User: Which surface of the CheW-like domain-containing protein from Gammaproteobacteria incertae sedis does this 66-residue minibinder cover?

Target: MQLLLFRIADQRYALDIKQVAEIAPLTRLSHLPQAPDYIAGVMNYRGEPVPVVDICHLATGSTCAKRMSTRTVLVNYPLTDGDIRVLGLLAEGATEILQRERDQFSDPGVVQPNAPYLGDVLNEAGEMIQLVDVDALLNDEVRAIIFTDRADVSGAS

Starting binder: NLLKVFEKFLKKKGLSYEIENFAEDDDKPGKYFGYVYFKELNKYHLYQIDAKTGEIKFIDEYNYFQ

Predicted structure:
């Protein structure tokens, strides 16, 4: 499997590049009212409004650093009804791809109940890399806020 | 200032441009990055700008997606 590596607070993480639609540099975002603070905003992606999660803020309460290596990672996000939406992820150091086999990952031995998106770990040259399950990044309440098809989200209703 | 230096560099290309982002790297004082759309190319370019030397370095190119 091919993995996009990134960082949250000096720790290394990875996500499956099969879910990645596109990787862009840090772009301007429009504010999305009523969304959780870790929703950084909305971008225009191929004519569609795409919500963007700040993964550093989601994980630690602190926003991603503005670096040249900070990227907007556009992922295909499956909804429970089988529909596929595009979600943006702000991620630090999102510039490296690693190829590894799924069986090289191990149970981390510790589970964080408040971070259900954290998965198995890989030991790479003495450093730990932890998988991020994109599908588990958001809960039902947040998905309803940011992935609405109704005009009441796009209007002043 | 540094934004004016960057704009002079962009104007010399003779292309229609829009600066989508221009910011100092939070961990590298004096190093900036610029993300620019060029209409005639239908591309985004990423640049690094050194505030001390004024050096501007092309880093990467991306497809238009807006």
């Amino acid at each position: 499997m091919q993995l996009l590596l990134f960082r949250i607070a000096d720790q290394r993480y990875a996500l499956d590049i099969k879910q990645v639609a596109e990787i862009a540099p840090l772009t301007r975002l429009s504010h999305l009212p009523q969304a959780p603070d870790y929703i950084a905003g909305v971008m225009n992606y191929r004519g569609e409004p795409v919500p963007v999660v700040d993964i550093c803020h989601l994980a630690t309460g602190s926003t991603c650093a503005k670096r040249m290596s900070t990227r907007t990672v556009l992922v295909n996000y499956p909804l429970t009804d089988g529909d596929i939406r595009v979600l943006g992820l702000l991620a630090e150091g999102a510039t490296e791809i690693l190829q590894r086999e799924r069986d090289q990952f191990s149970d981390p031995g510790v589970v964080q109940p408040n971070a259900p998106y954290l998965g198995d770990v890989l030991n790479e040259a003495g450093e730990m890399i932890q998988l991020v399950d994109v599908d588990a990044l958001l809960n039902d309440e947040v998905r309803a806020i940011i992935f609405t098809d109704r005009a009441d989200v796009s209007g002043a209703s | 200032n540094l934004l004016k230096v960057f704009e002079k560099f962009l104007k010399k290309k003779g292309l229609s441009y829009e600066i989508e982002n221009f910011a100092e790297d939070d961990d590298k004082p004096g190093k900036y990055f610029g993300y620019v759309y060029f209409k005639e190319l239908n591309k985004y370019h990423l640049y690094q700008i050194d505030a001390k030397t004024g050096e501007i370095k092309f880093i990467d190119e991306y497809n238009y997606f807006q």

Model: It covers strands and loops in three stretches of the target: E22 to R28, M43 to G47, and C64 to M68 along with R71. The binder's strands lay F33, Y35, L46, Q48, I59 and Y62 over the area around target P25 and M68. An acidic binder loop, D25 to D27, meets target K66 to M68, while binder F65 rests against target A24, M43 and Y45. All structures and binding outcomes here are computed predictions, not measurements.

User: The first candidate combines Y17F and A23M, at first-strand binder positions with no steady target contact. I need something at least as good as the start. Does it clear that bar?

Model: Yes, it is predicted to match it. Binder M23 reaches target K66, and binder Y64 picks up target E22, but the extra contacts bring no evident benefit. The starting binder remains the working design.

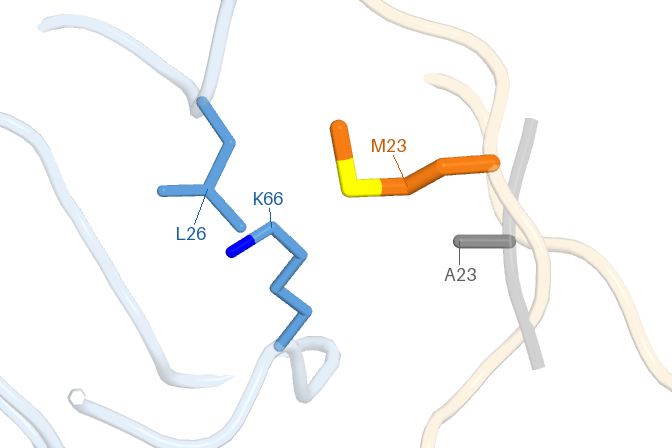
A23M is shown near target L26 and K66, with the old side chain gray, the new one orange and target residues blue. In every panel, a dashed line is a polar contact in that particular model; some don't hold up in repeat predictions, and the text doesn't count them.

User: Is A23M alone, replacing that noncontacting alanine, an improvement?

Model: No, predicted binding is on par. The methionine again lies against target K66, while binder Y35 loses its contact with target T27. Neither candidate suggests a net gain from this longer side chain, so A23 stays.

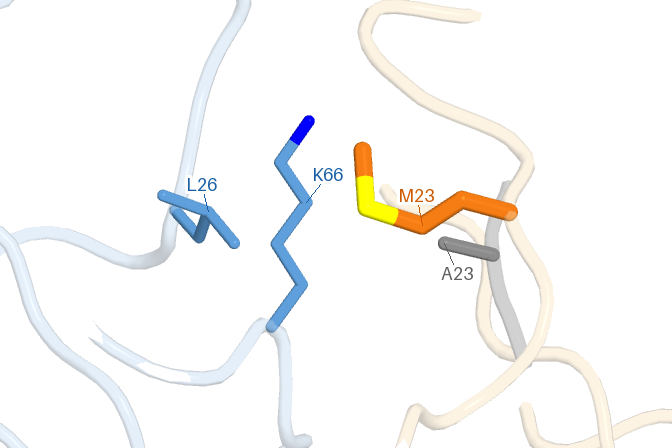
A23M is shown with target L26 and K66.

User: Binder Q48, on the third strand, touches target M68. Is Q48Y, together with A23G, a gain-of-affinity change?

Model: No, modelled affinity is essentially unchanged. The tyrosine only grazes target M68, and binder D27 stops packing against target R67. The larger ring seems to find little extra surface, and neither substitution is kept.

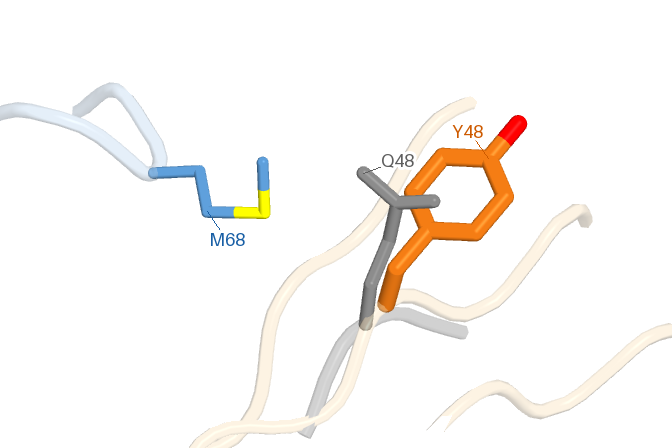
Q48Y is shown beside target M68.

User: Binder N21, on the first strand, hydrogen-bonds to the backbone of target L26. True or false: N21H would favor binding.

Model: False; computed binding is about the same. The histidine brushes target L26 and K66 without that bond, and binder Y35 loses target T27. The bond appears dispensable, but the working design keeps N21.

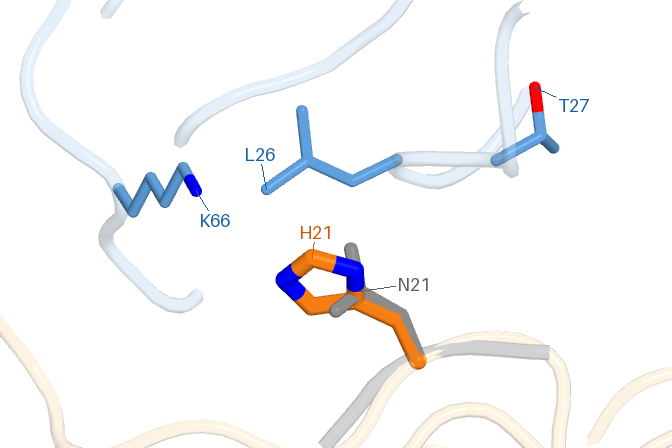
N21H is shown with target L26, T27 and K66.

User: Binder D27 forms a salt bridge with target R67. Binder Y62, on the fourth strand, covers target A24 and P25 and hydrogen-bonds to target R71. I only have budget for improvements. Does D27E with Y62K qualify?

Model: It doesn't; predicted binding goes down, and both are dropped. The binder cannot be placed reliably, so its new contacts are unknown. Trading a ring for a positive charge near target R71 could be costly, but D27E may contribute too.

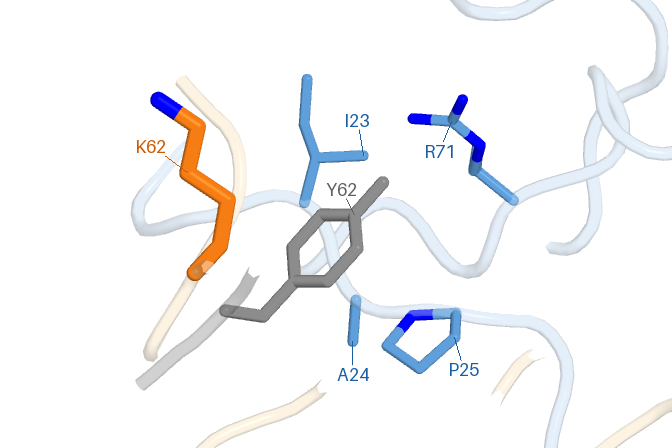
Y62K is shown with target I23, A24, P25 and R71.

User: Binder Y35, on the second strand, lies against target P25 and T27. Does Y35F at least equal the working design?

Model: Yes, and it is predicted to surpass it. Phenylalanine keeps both contacts, and binder Q66 gains a backbone hydrogen bond with target R46. The ring apparently supplies the useful packing, and removing the hydroxyl may lower the cost of shielding it from water. Y35F is carried forward.

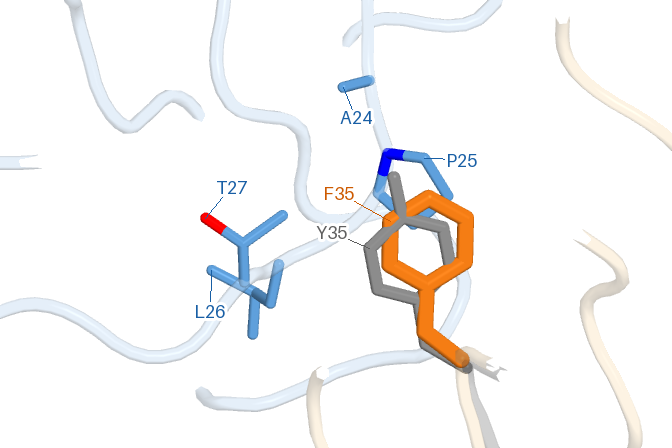
Y35F is shown with target A24, P25, L26 and T27.

User: Binder K28 sits in a loop without a steady partner, while second-strand F33 touches target L26, K66, R67 and M68. Is K28E with F33H an improvement?

Model: Yes, a predicted improvement, and both join the working design. H33 contacts target R67 and M68 and hydrogen-bonds to the latter's backbone, which a phenyl ring cannot do. Binder Y62 gains packing against target A24, though binder N21 loses its bond to target L26 and binder D25 its packing against target R67. E28 has no steady contact but might complement the target's basic loop from a distance. Either substitution could be responsible.

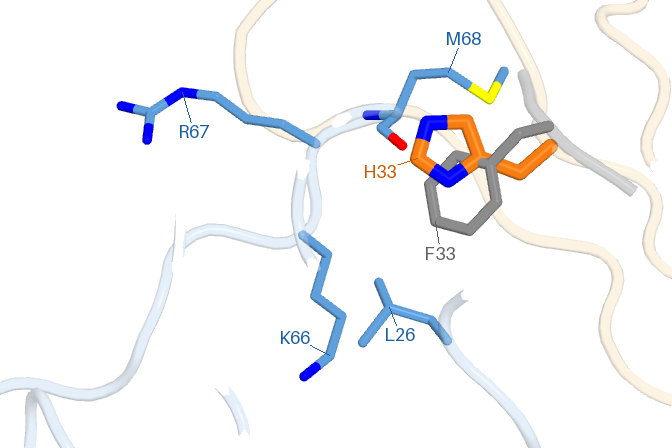
F33H is shown with target L26, K66, R67 and M68.

User: Binder L46, on the third strand, touches target P25 and M68. True or false: L46Q would favor binding when paired with H33F, which removes that hydrogen-bonding histidine.

Model: False; the pair is expected to strongly disfavor binding and is discarded. No dependable bound arrangement emerges. A polar amide probably suits those nonpolar target side chains poorly, although the reversion may share the blame.

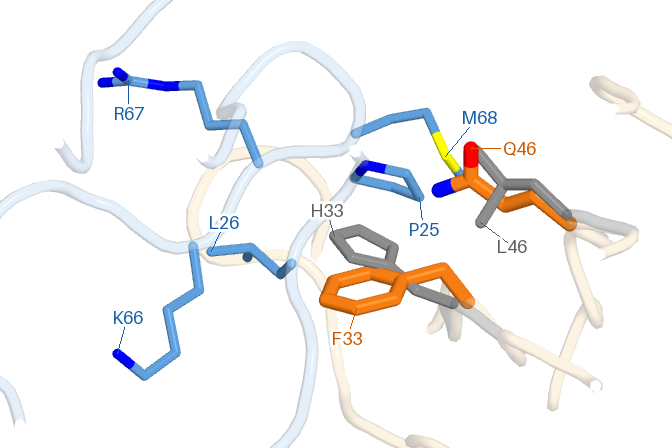
H33F and L46Q are laid onto the earlier design's pose, with target P25, L26 and K66 to M68.

User: Binder Y47 only skims target M68, and binder Y62 covers target A24 and P25. Does Y47I with Y62I earn a place in a budget reserved for gains?

Model: It doesn't; computed binding falls sharply, leaving the placement uncertain. Isoleucine may not replace the broad ring at binder position 62, or losing Y47 may disturb the binder's own packing. Both tyrosines stay.

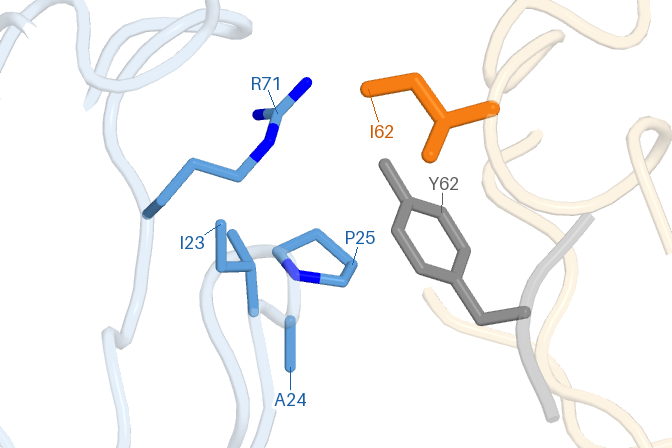
Y62I is laid onto the earlier design's pose, with target I23, A24, P25 and R71.

User: L46K alone replaces the binder leucine touching target P25 and M68. Is this candidate at least as good as the working design?

Model: No, it is predicted to fall far short, with no trustworthy contacts to read. This loss belongs to position 46 alone. Lysine would likely bury a charge against a nonpolar patch, with target R67 and R71 nearby, so leucine stays.

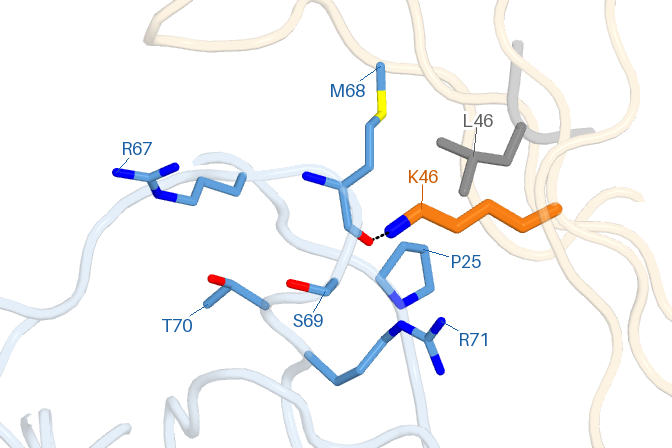
L46K is shown with target P25 and R67 to R71.

User: Binder H33 contacts target R67 and M68 and bonds to the latter's backbone. Is H33K an improvement?

Model: No, it is a large step backward in the prediction and is not kept. The bound geometry is unresolved. Both phenylalanine and histidine are accommodated here, so a flat ring probably fits better than a flexible, positive chain beside target K66 and R67.

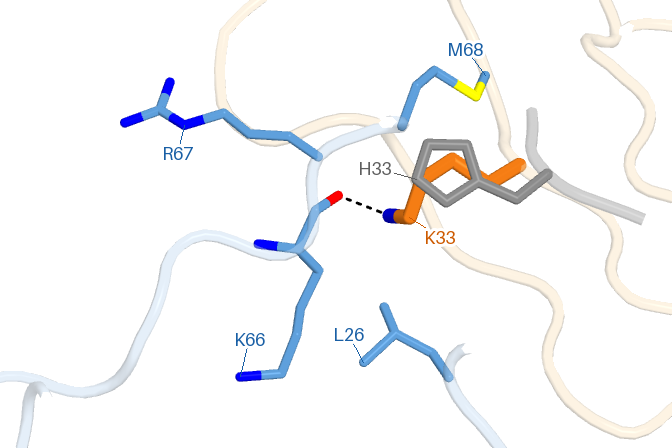
H33K is shown with target L26, K66, R67 and M68.

User: Binder E24 grazes target K66. Binder F65, in the terminal loop, nestles against target E22, A24, M43 and Y45 and shares a backbone hydrogen bond with target R46. Does E24D with F65Y gain affinity?

Model: No, predicted affinity drops steeply, and neither is adopted. Without a reliable complex the cause is uncertain. The added hydroxyl may crowd a largely nonpolar site, though shortening binder E24 could also matter.

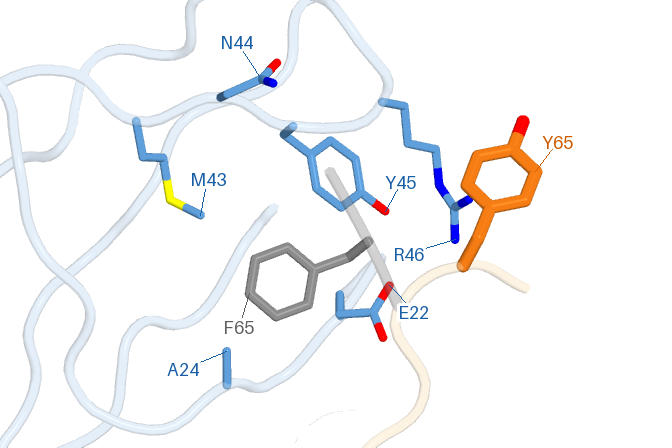
F65Y is laid onto the earlier design's pose, with target E22, A24 and M43 to R46.

User: True or false: replacing that same binder ring through F65I alone would favor binding.

Model: False; it is predicted to disfavor binding heavily, and no clear docking emerges. Isoleucine is also hydrophobic, so the site seems to need the reach and flat shape of phenylalanine as well. F65 stays.

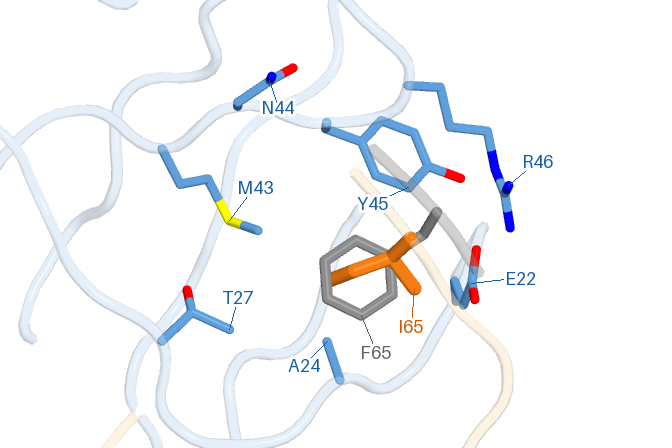
F65I is shown with target E22, A24, T27 and M43 to R46.

User: Binder D25 hydrogen-bonds to the backbone of target M68, and binder L46 meets target P25 and M68. Does D25E with L46P qualify for my budget?

Model: It doesn't; modelled binding goes far down, with no credible placement, and the pair is set aside. Proline lacks the backbone amide hydrogen used in strand pairing, so it could damage the sheet while removing leucine's packing. The effect of D25E cannot be separated.

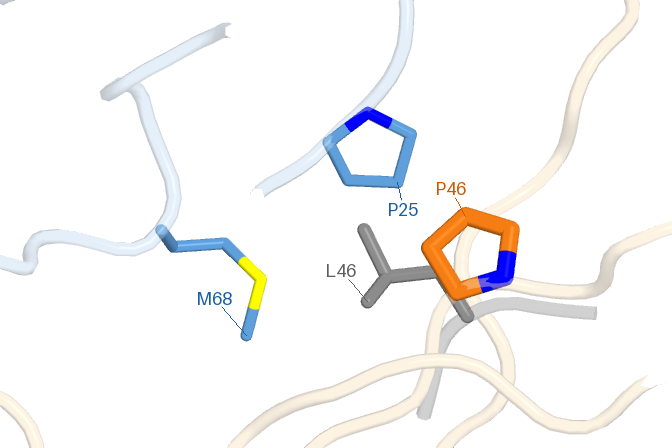
L46P is laid onto the earlier design's pose, with target P25 and M68.

User: H33R and F65M replace the binder ring beside target R67 and M68 and the one beside target M43 and Y45. Does this candidate hold level with the working design?

Model: No, it falls far short in predicted binding, and its contacts cannot be assigned. The result echoes H33K and F65I, suggesting that flexible chains replace these rings poorly, though their separate effects are unknown. Both rings are retained.

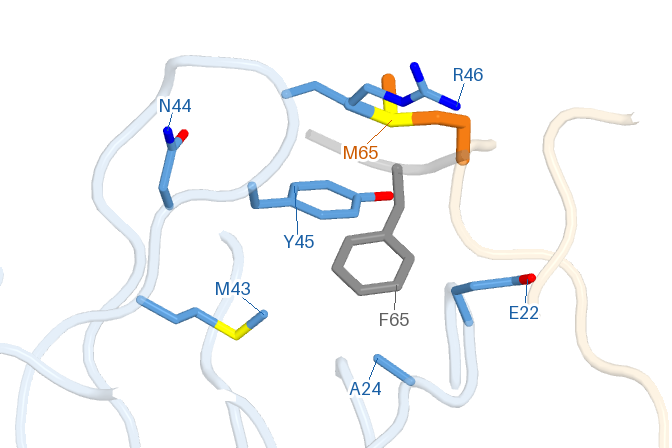
F65M is shown with target E22, A24 and M43 to R46.

User: D25L removes the binder aspartate that bonds to the backbone of target M68. Is it an improvement?

Model: Yes, predicted binding improves, and D25L is carried forward. Leucine packs against target R67 and M68, while binder N21 gains target T27 and binder H33 gains target L26. Binder D27 loses its salt bridge, and H33 loses both its contact with target R67 and its bond to target M68. Nonpolar packing apparently outweighs these losses, perhaps because polar bonds at a surface must compete with water.

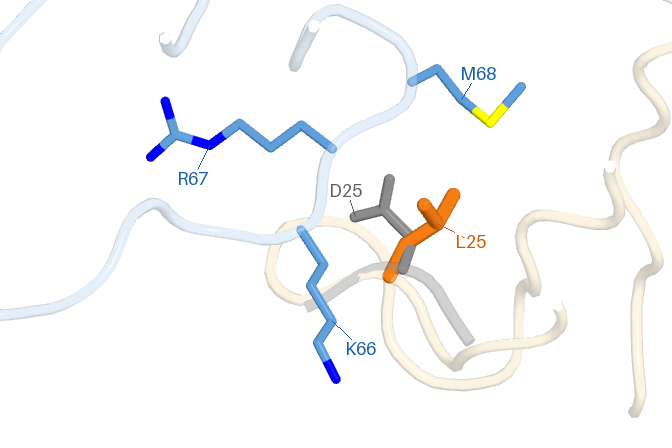
D25L is shown with target K66, R67 and M68.

User: Binder G34, on the second strand, has no steady target contact, and binder Q48 now only brushes target M68. Is G34A with Q48K a gain-of-affinity change?

Model: Yes, computed affinity improves, and both enter the working design. K48 lies against target M68, plausibly using its hydrocarbon stem. A34 has no steady partner on the target but may stiffen the strand. Neither can be credited alone.

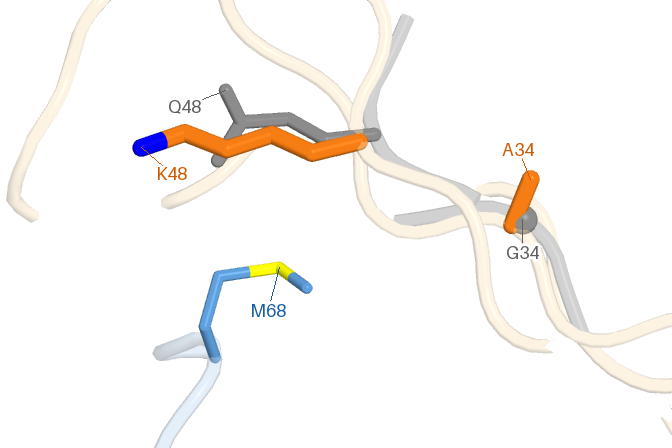
Q48K and G34A are shown with target M68.

User: Binder Y47 skims target M68. Binder Q66, at the chain's end, touches target N44 and makes backbone hydrogen bonds with target R46 and G47. True or false: Y47V with Q66M would favor binding.

Model: False; predicted binding is much weaker, so neither is kept. V47 still skims target M68, but M66 loses those bonds and only grazes target N44 and R46. Binder I19 and E20 lose their bonds to target R28, and binder N21 loses target L26. Binder F35, Y62 and F65 gain contacts with target L26, R71 and P25, respectively. This suggests a shift that loosens both edges of the interface, which either substitution could cause.

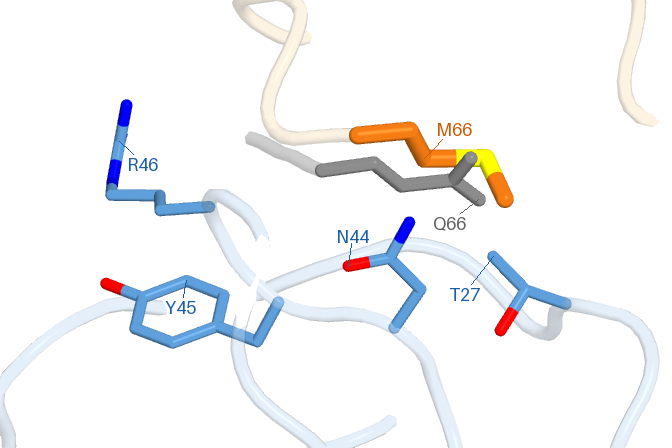
Q66M is shown with target T27, N44, Y45 and R46.

User: Which design is best overall, and what does this target want from a binder?

Model: The best carries D25L, K28E, F33H, G34A, Y35F and Q48K. It is predicted to bind far better than the start, with a confidently modelled interface.

Final binder: NLLKVFEKFLKKKGLSYEIENFAELDDEPGKYHAFVYFKELNKYHLYKIDAKTGEIKFIDEYNYFQ

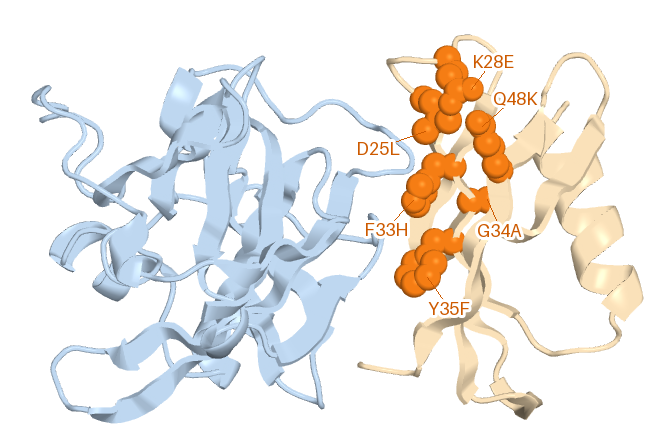
The final complex shows the target in pale blue and the binder in pale orange, with side chains that differ from the start as orange spheres.

The predictions favor nonpolar cover over target P25 and M68. Binder L46 touches both, with F35 and Y62 on the proline and L25, H33, K48 and I59 around the methionine. Single substitutions support leucine at binder positions 25 and 46, phenylalanine at 35, a ring at 33, and phenylalanine at 65 against target A24, M43 and Y45. The gains with binder E28, H33, A34 and K48 come only in pairs.

At the edges, the favored design keeps backbone hydrogen bonds from binder I19 and E20 to target R28, binder D26 to target K66, binder F65 to target R46, and binder Q66 to target R46 and G47.

The predictions argue most directly against lysine at binder positions 33 or 46 and isoleucine at 65. With less certainty, since those substitutions come in pairs, they also discourage the other replacements tried at binder H33, L46 and F65, and favor leaving binder Y47, Y62 and Q66 intact.